Side-chain substitutions in a minibinder directed at a bacterial hydrolase

The site on this bacterial hydrolase posed a mixed chemical problem. Its strands and helices placed nonpolar valine, leucine and alanine side chains beside acidic, basic and neutral polar groups, all of which an 86-residue minibinder had to accommodate on one surface. All structures and binding outcomes described here were computed, and none was measured in an assay.

Target sequence: MGTVVLVHGAFVDGSSWRPVYDLLTADGYRIAVVQNPTLSLHDDAAVTRRTIDALEGPLVLAGHSYGGAVITEAGTHDKAAALVYIAAFAPDAGETVKALGGDPDSPDLPIVEGPGGFFFQNRDTFHDAFGADLSAADAAFLADSQVPWGADAMAGAVTEPAWRSKPSWYLIATEDRMITPSDQRAMANRAGATTVEVAASHAVYMTQPRAVAALIRQAVG

Starting binder sequence: GRWVFRVIKMDDEQVDELIELLEELLEGGDPEEIRRRLAELAAAAAADDDDDDVAFVPKIPDDGEIPKVPVKYALDVARDYRARGR

Every substitution was made in the binder, and each variant was compared with the baseline, meaning the best design up to that point. In the starting model, binder F5 formed a backbone hydrogen bond with target E197, while the binder's third helix presented Y73, D76, D80, Y81 and R84 to a largely helical part of the target.

In trial 1, the V4R/Y73S variant was evaluated, and the predicted effect on binding was detrimental. Binder Y73 had rested against target V196, A211, A214, L215 and Q218 and had hydrogen-bonded to the A211 backbone, whereas V4, on the binder's first strand, only grazed target E197. The variant could not be placed reliably on the target. Serine is too small and polar to cover that mostly nonpolar patch, which was a likely cause, although V4R may have contributed.

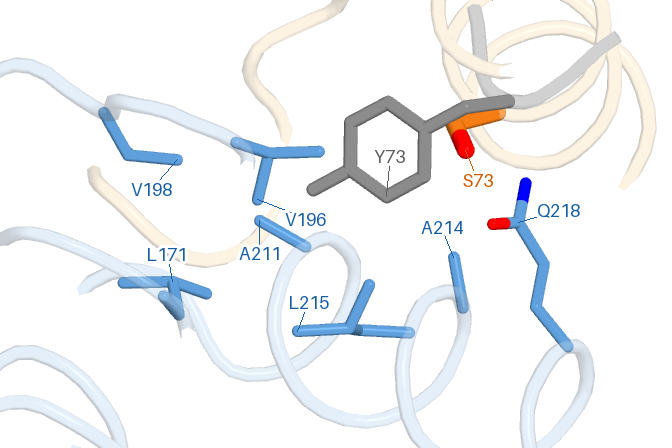
Y73S is overlaid on the earlier design's pose near target V196, A211, A214 and L215, with the old side chain in gray, the new one in orange and target residues in blue. Here and below, any dashes link polar atoms that lie close in one sampled model; some don't hold up in repeat predictions, and the text doesn't count them.

In trial 2, K72R and Y73F produced essentially unaltered predicted binding, and the baseline was retained. Binder F73 lacked the tyrosine's hydrogen bond and its contact with target Q218, but still met target V196, A211, A214 and L215 and also reached V198. Binder position 72 only brushed target Q218 with either side chain. Elsewhere, binder R6 and V69 gained contacts with target A199 and T194, respectively. The ring at position 73 therefore seemed to matter more than its hydroxyl.

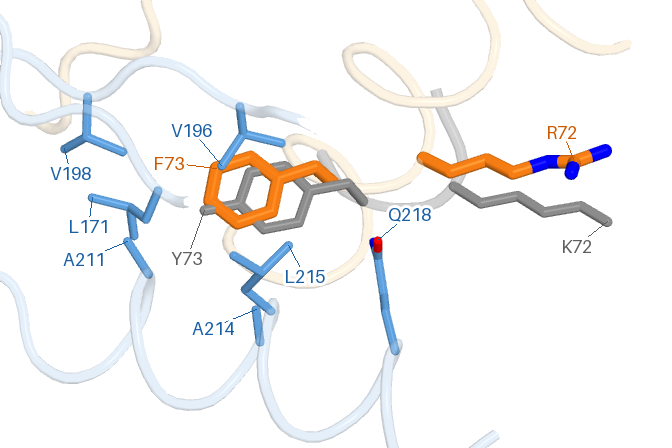
Y73F and K72R are shown with target V196, V198, A211, A214, L215 and Q218.

As a result of V77A and R86Y in trial 3, predicted affinity fell. Binder V77, on the third helix, had made slight contact with target R210, A211 and A214, and the binder's terminal R86 had just reached target R210. No dependable bound arrangement emerged for the variant. Such marginal contacts did not explain the decline.

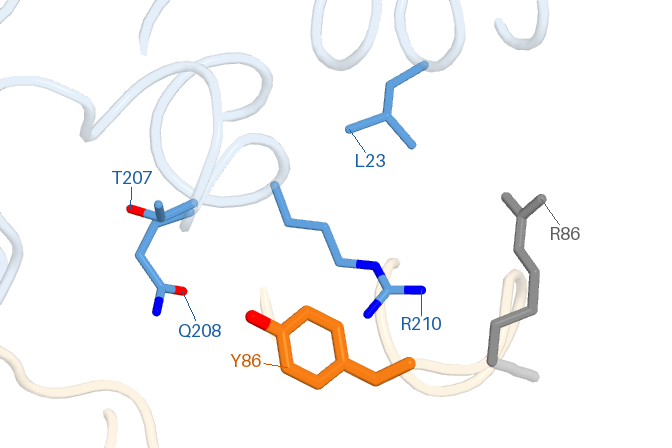
R86Y is overlaid on the earlier design's pose near target L23, Q208 and R210.

In trial 4, V7A, Y73E and D76E were predicted to leave the binder less able to bind the target. Binder V7 had lain at the fringe of target A199 and Q208, Y73 had covered the nonpolar patch, and D76 had formed a salt bridge with target R217. The variant's placement was too uncertain to assign new contacts. Burying a carboxylate where the ring had been would be costly and offered a plausible explanation, though the three effects could not be separated.

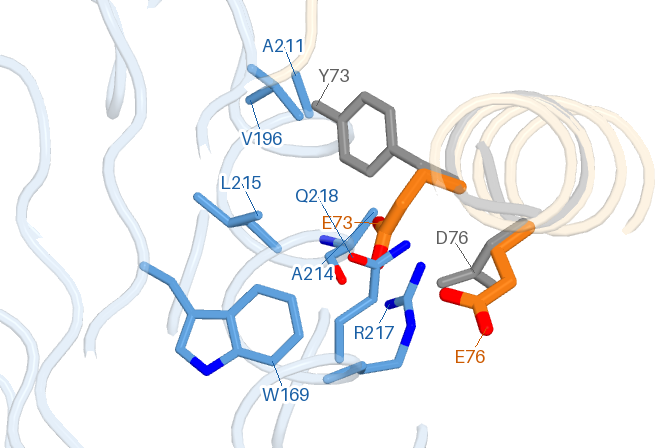
Y73E and D76E are overlaid on the earlier design's pose near target V196, A211, L215 and R217.

With R2T, R84D and R86N on the binder in trial 5, computed affinity decreased relative to the baseline. Binder R84 had formed a salt bridge with target D27, lain against L23 and hydrogen-bonded to its backbone. The binder's loop residues R2 and R86 had touched target T195 and, faintly, R210. The variant had no well-defined binding position. Aspartate at 84 could not have reproduced the pairing with target D27, which may have accounted for part of the loss.

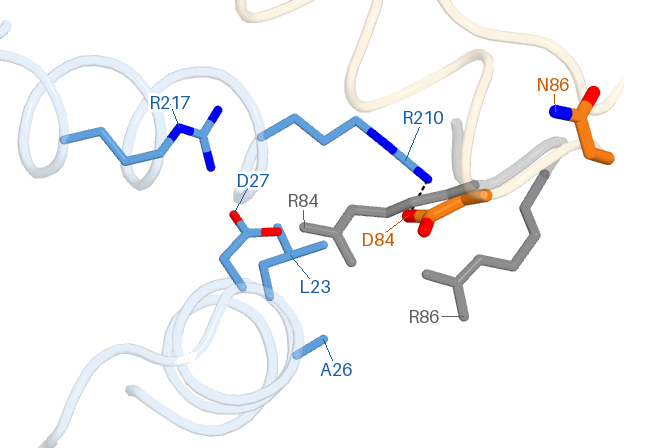
R84D and R86N are shown with target L23, D27, R210 and R217.

In trial 6, the affinity of the V7P/D62P/V69H variant was estimated to be higher than that of the baseline, and all three substitutions were carried forward. On the third helix, binder V69 had scarcely reached target T194 and Q218, whereas H69 lay against T194 and hydrogen-bonded to Q218. Histidine offers both a flat surface and polar nitrogens, which plausibly suited these neighbors. Binder P7 met target Q208 more fully than valine had, and loop position 62 made no lasting target contact before or after. The contacts pointed to positions 69 and 7 without isolating either.

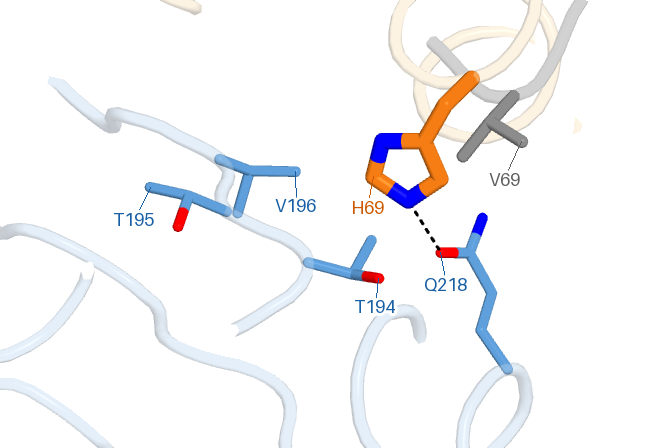
V69H is shown with target T194, T195, V196 and Q218.

Trial 7 evaluated D53N, F56L and K72E, and the predicted effect was beneficial, so this variant became the baseline. On the second strand, binder F56 had contacted target V198, Q208 and A211, while L56 retained only A211. Binder loop position 53 remained without a steady partner, and position 72 still only skimmed target Q218. The contacts did not account for the gain, although a smaller nonpolar residue at 56 may have fitted more comfortably.

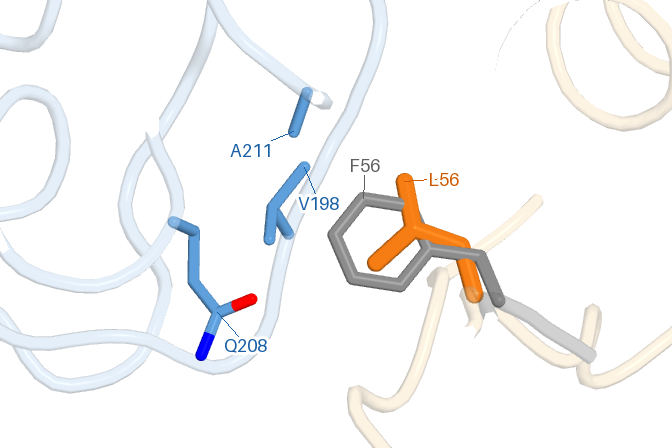
F56L is shown with target V198, Q208 and A211.

In trial 8, R2E, L56S and E72F produced much weaker predicted binding. In the baseline, binder R2 lay against target R185 and E197 and formed a salt bridge with the latter. Binder E2 still touched E197, but now set one acid against another. Binder S56 lost the contact with target A211, and F72 remained peripheral. A new contact between binder R6 and target A199 apparently did not offset the missing salt bridge and nonpolar contact.

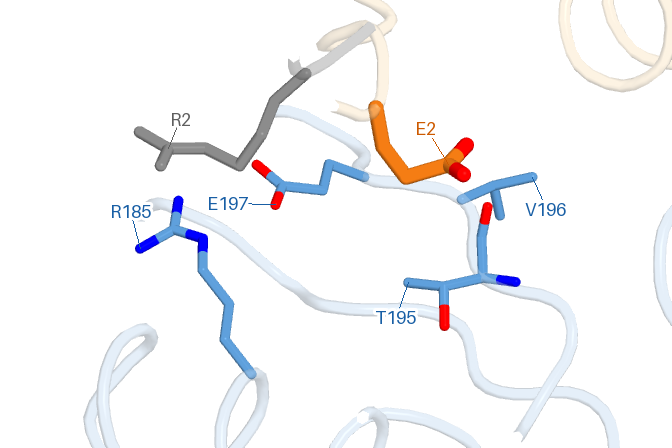
R2E is shown with target R185, T195 and E197.

As a result of R2E, P7V and H69N in trial 9, a large amount of predicted affinity was lost. Binder E2 had no persistent target contact, V7 kept target Q208 but lost A199, and N69 kept a hydrogen bond to target Q218 but no longer rested on T194. Asparagine thus appeared to supply histidine's polarity with less of its surface, although any of the three losses could have mattered.

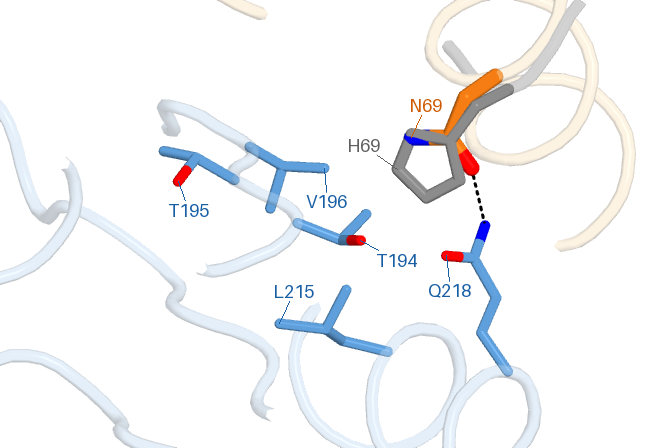
H69N is shown with target T194, T195 and Q218.

In trial 10, R2F, Y81F and R84V left the binder less able to bind the target, according to the prediction. Binder F2 lost the contacts with target R185 and E197, while F81 lay against target R210 as tyrosine had. In this baseline, binder R84 merely sat near the like charge of target R210, and V84 hardly reached that residue. Loss of the salt bridge at position 2 was the most evident candidate for the decline.

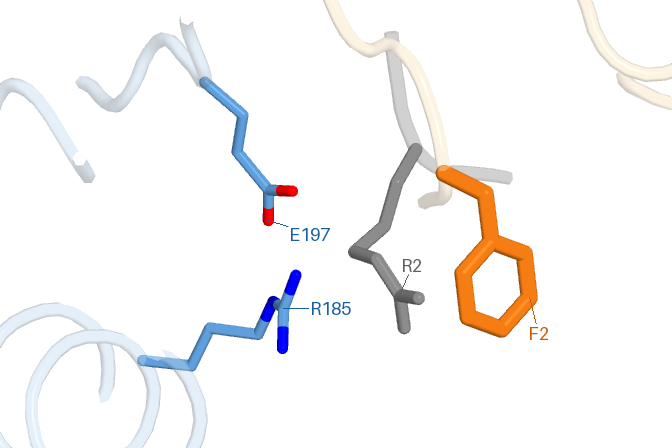
R2F is shown with target R185 and E197.

With P7K, H69G and D76E on the binder in trial 11, computed affinity decreased sharply relative to the baseline. Binder P7 had contacted target A199 and Q208, H69 had engaged target T194 and Q218, and D76 had paired with target R217. The variant could not be positioned with confidence. Glycine removed the ring at 69 and may also have destabilized the helix, while glutamate at 76 preserved the charge but changed its reach.

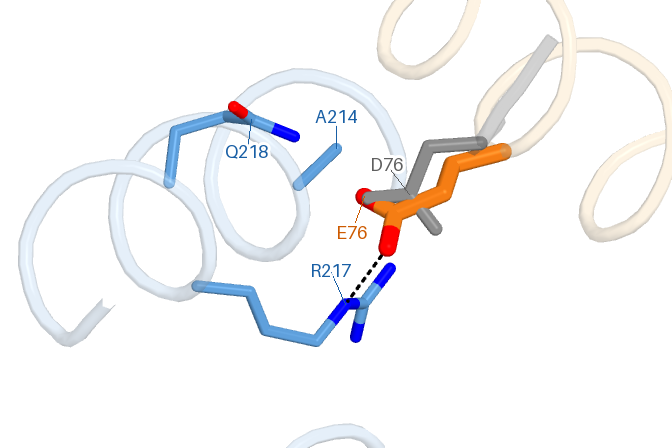
D76E is shown with target A214, R217 and Q218.

In trial 12, the affinity of the R2K/F5Y/L56Y variant was estimated to be far lower than that of the baseline. Binder K2 stayed against target R185 and E197 but formed no salt bridge, suggesting that positive charge alone did not replace arginine. Binder Y5 kept the backbone hydrogen bonds to target E197 and A199 and the contact with V196, but lost V198. Binder Y56 added contacts with target Q208 and R210, including a hydrogen bond to Q208. A broader footprint at 56 was therefore no guarantee of a better design.

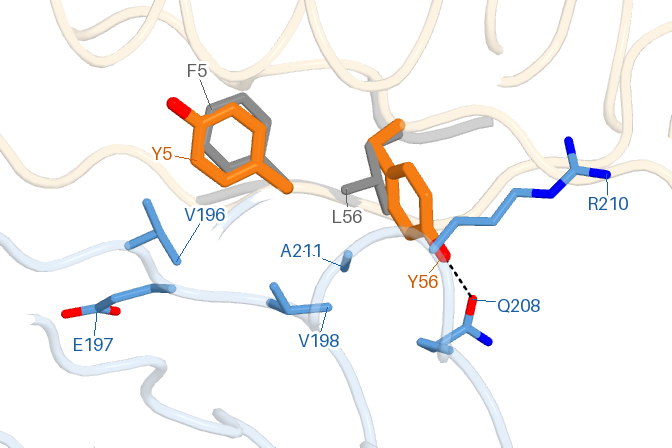
F5Y and L56Y are shown with target V196, E197, V198, Q208, R210 and A211.

Trial 13 evaluated L56F, D76Y and R84D, and the predicted effect was strongly detrimental. Binder F56 regained target V198 and Q208, and D84 formed a salt bridge with target R210. However, binder Y76 exchanged the salt bridge to target R217 for contact with A214, while binder P7 and Y73 lost target A199 and Q218, respectively. These losses may have outweighed the new ion pair.

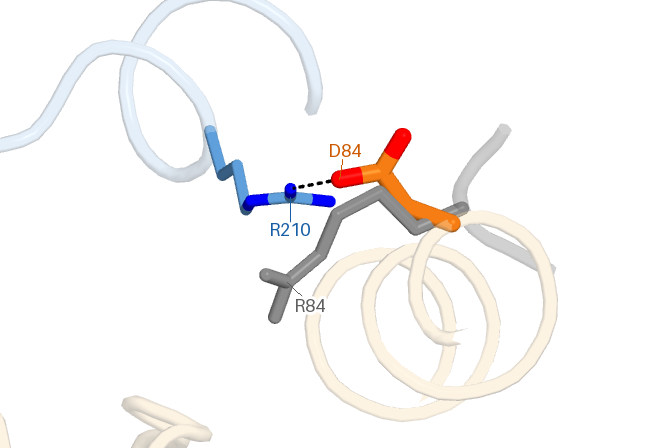
R84D is shown with target R210.

In trial 14, P70L and Y73F produced tighter predicted binding, and both entered the baseline. Binder P70 had lacked a steady partner, whereas L70 lay against target V196. Binder F73 kept the four nonpolar contacts while giving up target Q218 and the hydrogen bond to A211. Binder H69 gained backbone-mediated hydrogen bonds with target T195 and Q218, and binder D76 reached target A214. Binder F5 lost target V196, and R2 fitted less closely against target E197 while keeping its salt bridge. Because Y73F had accompanied little change in trial 2, the nonpolar, helix-favoring leucine was the likelier source of the gain, although it was not tested alone.

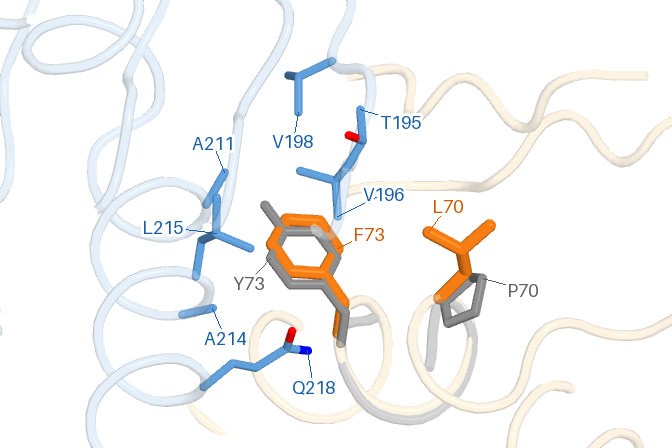
Y73F and P70L are shown with target T195, V196, A211, A214 and L215.

As a result of E32A and Y81E in trial 15, predicted affinity was neither appreciably gained nor lost, and the baseline was kept. Position 32, on the binder's second helix, had no steady target contact in either form. Binder E81 preserved the contact with target R210 and added a salt bridge to it. The cost of removing water from the charges may have cancelled the benefit of pairing them.

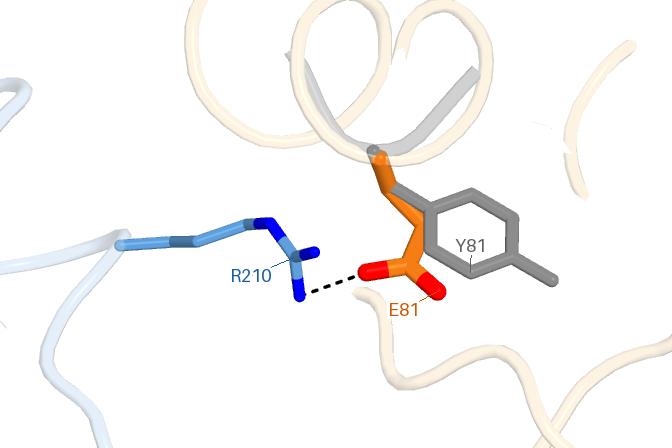
Y81E is shown with target R210.

In trial 16, E72Q and R84M were predicted to leave the binder less able to bind the target. In this baseline, binder R84 again paired with target D27, lay against L23 and hydrogen-bonded to its backbone. Binder M84 retained only the nonpolar contact with L23, and Q72 lost a faint contact with target Q218. The polar interactions of arginine thus seemed worth its proximity to the like charges of target R210 and R217, though an effect of E72Q was not excluded.

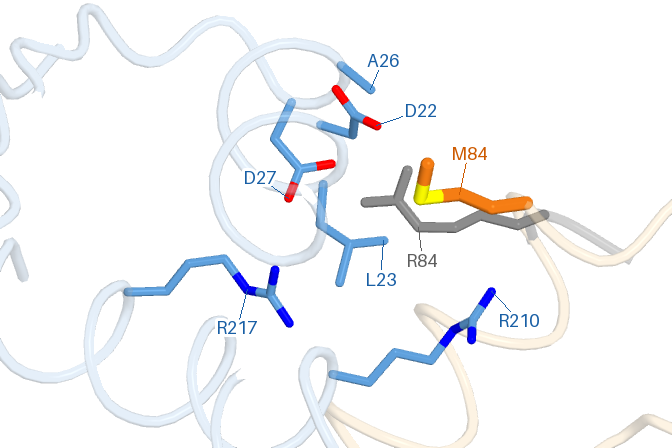
R84M is shown with target L23, D27, R210 and R217.

With F5R and H69N on the binder in trial 17, computed affinity decreased greatly relative to the baseline. Binder F5 had contacted target V198 and formed backbone hydrogen bonds with E197 and A199, whereas R5 merely grazed A199. Binder N69 kept target T194 and Q218 but lost the hydrogen bond to T195. Binder P7 and L56 also lost target Q208 and A211, respectively, while binder D80 and G85 gained contacts with target R210. The pattern suggested that the binder's strands had loosened from the target, perhaps because arginine was poorly accommodated beside target V198.

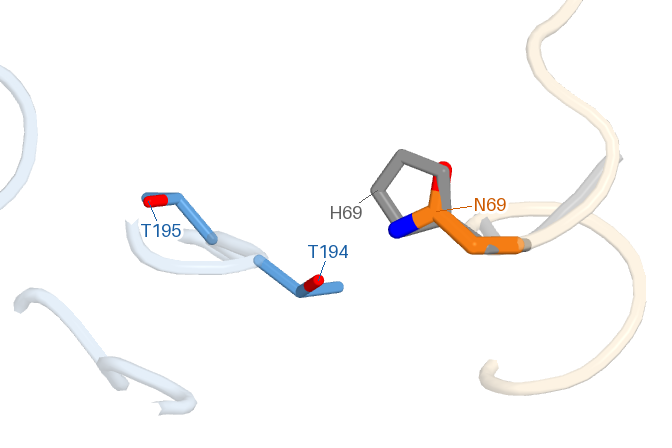
H69N is shown with target T194 and T195.

The best design overall was that of trial 14, which carried V7P, D53N, F56L, D62P, V69H, P70L, K72E and Y73F. It was predicted to bind far better than the starting design, and its interface was modelled with confidence.

Final binder sequence: GRWVFRPIKMDDEQVDELIELLEELLEGGDPEEIRRRLAELAAAAAADDDDDNVALVPKIPPDGEIPKHLVEFALDVARDYRARGR

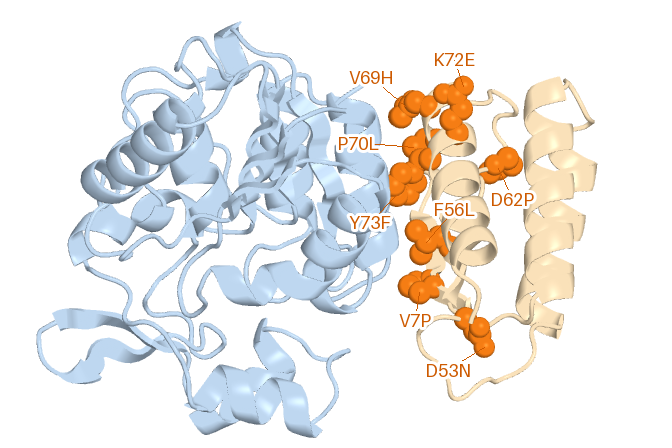
The final complex is shown with the target in pale blue, the binder in pale orange and the side chains that differ from the start as orange spheres.

Although no substitution was tested alone, the predictions favored a nonpolar center anchored by backbone pairing. This meant an aromatic ring at binder position 73 over target V196, A211, A214 and L215, leucines at binder positions 70 and 56, and binder F5 beside target V198 with its backbone bonded to E197 and A199. Around that center they favored binder P7 against target A199 and Q208, and binder H69 among target T194, T195 and Q218. At the rim they favored salt bridges from binder R2, D76 and R84 to target E197, R217 and D27, respectively. Binder D80 paired with target R210 but was never varied, and binder position 81 tolerated glutamate. In the combinations tried, the predictions disfavored serine or glutamate at binder position 73, arginine or tyrosine at 5, serine or an aromatic ring at 56, asparagine or glycine at 69, and replacement of R2, D76 or R84, including the charge-preserving R2K and D76E.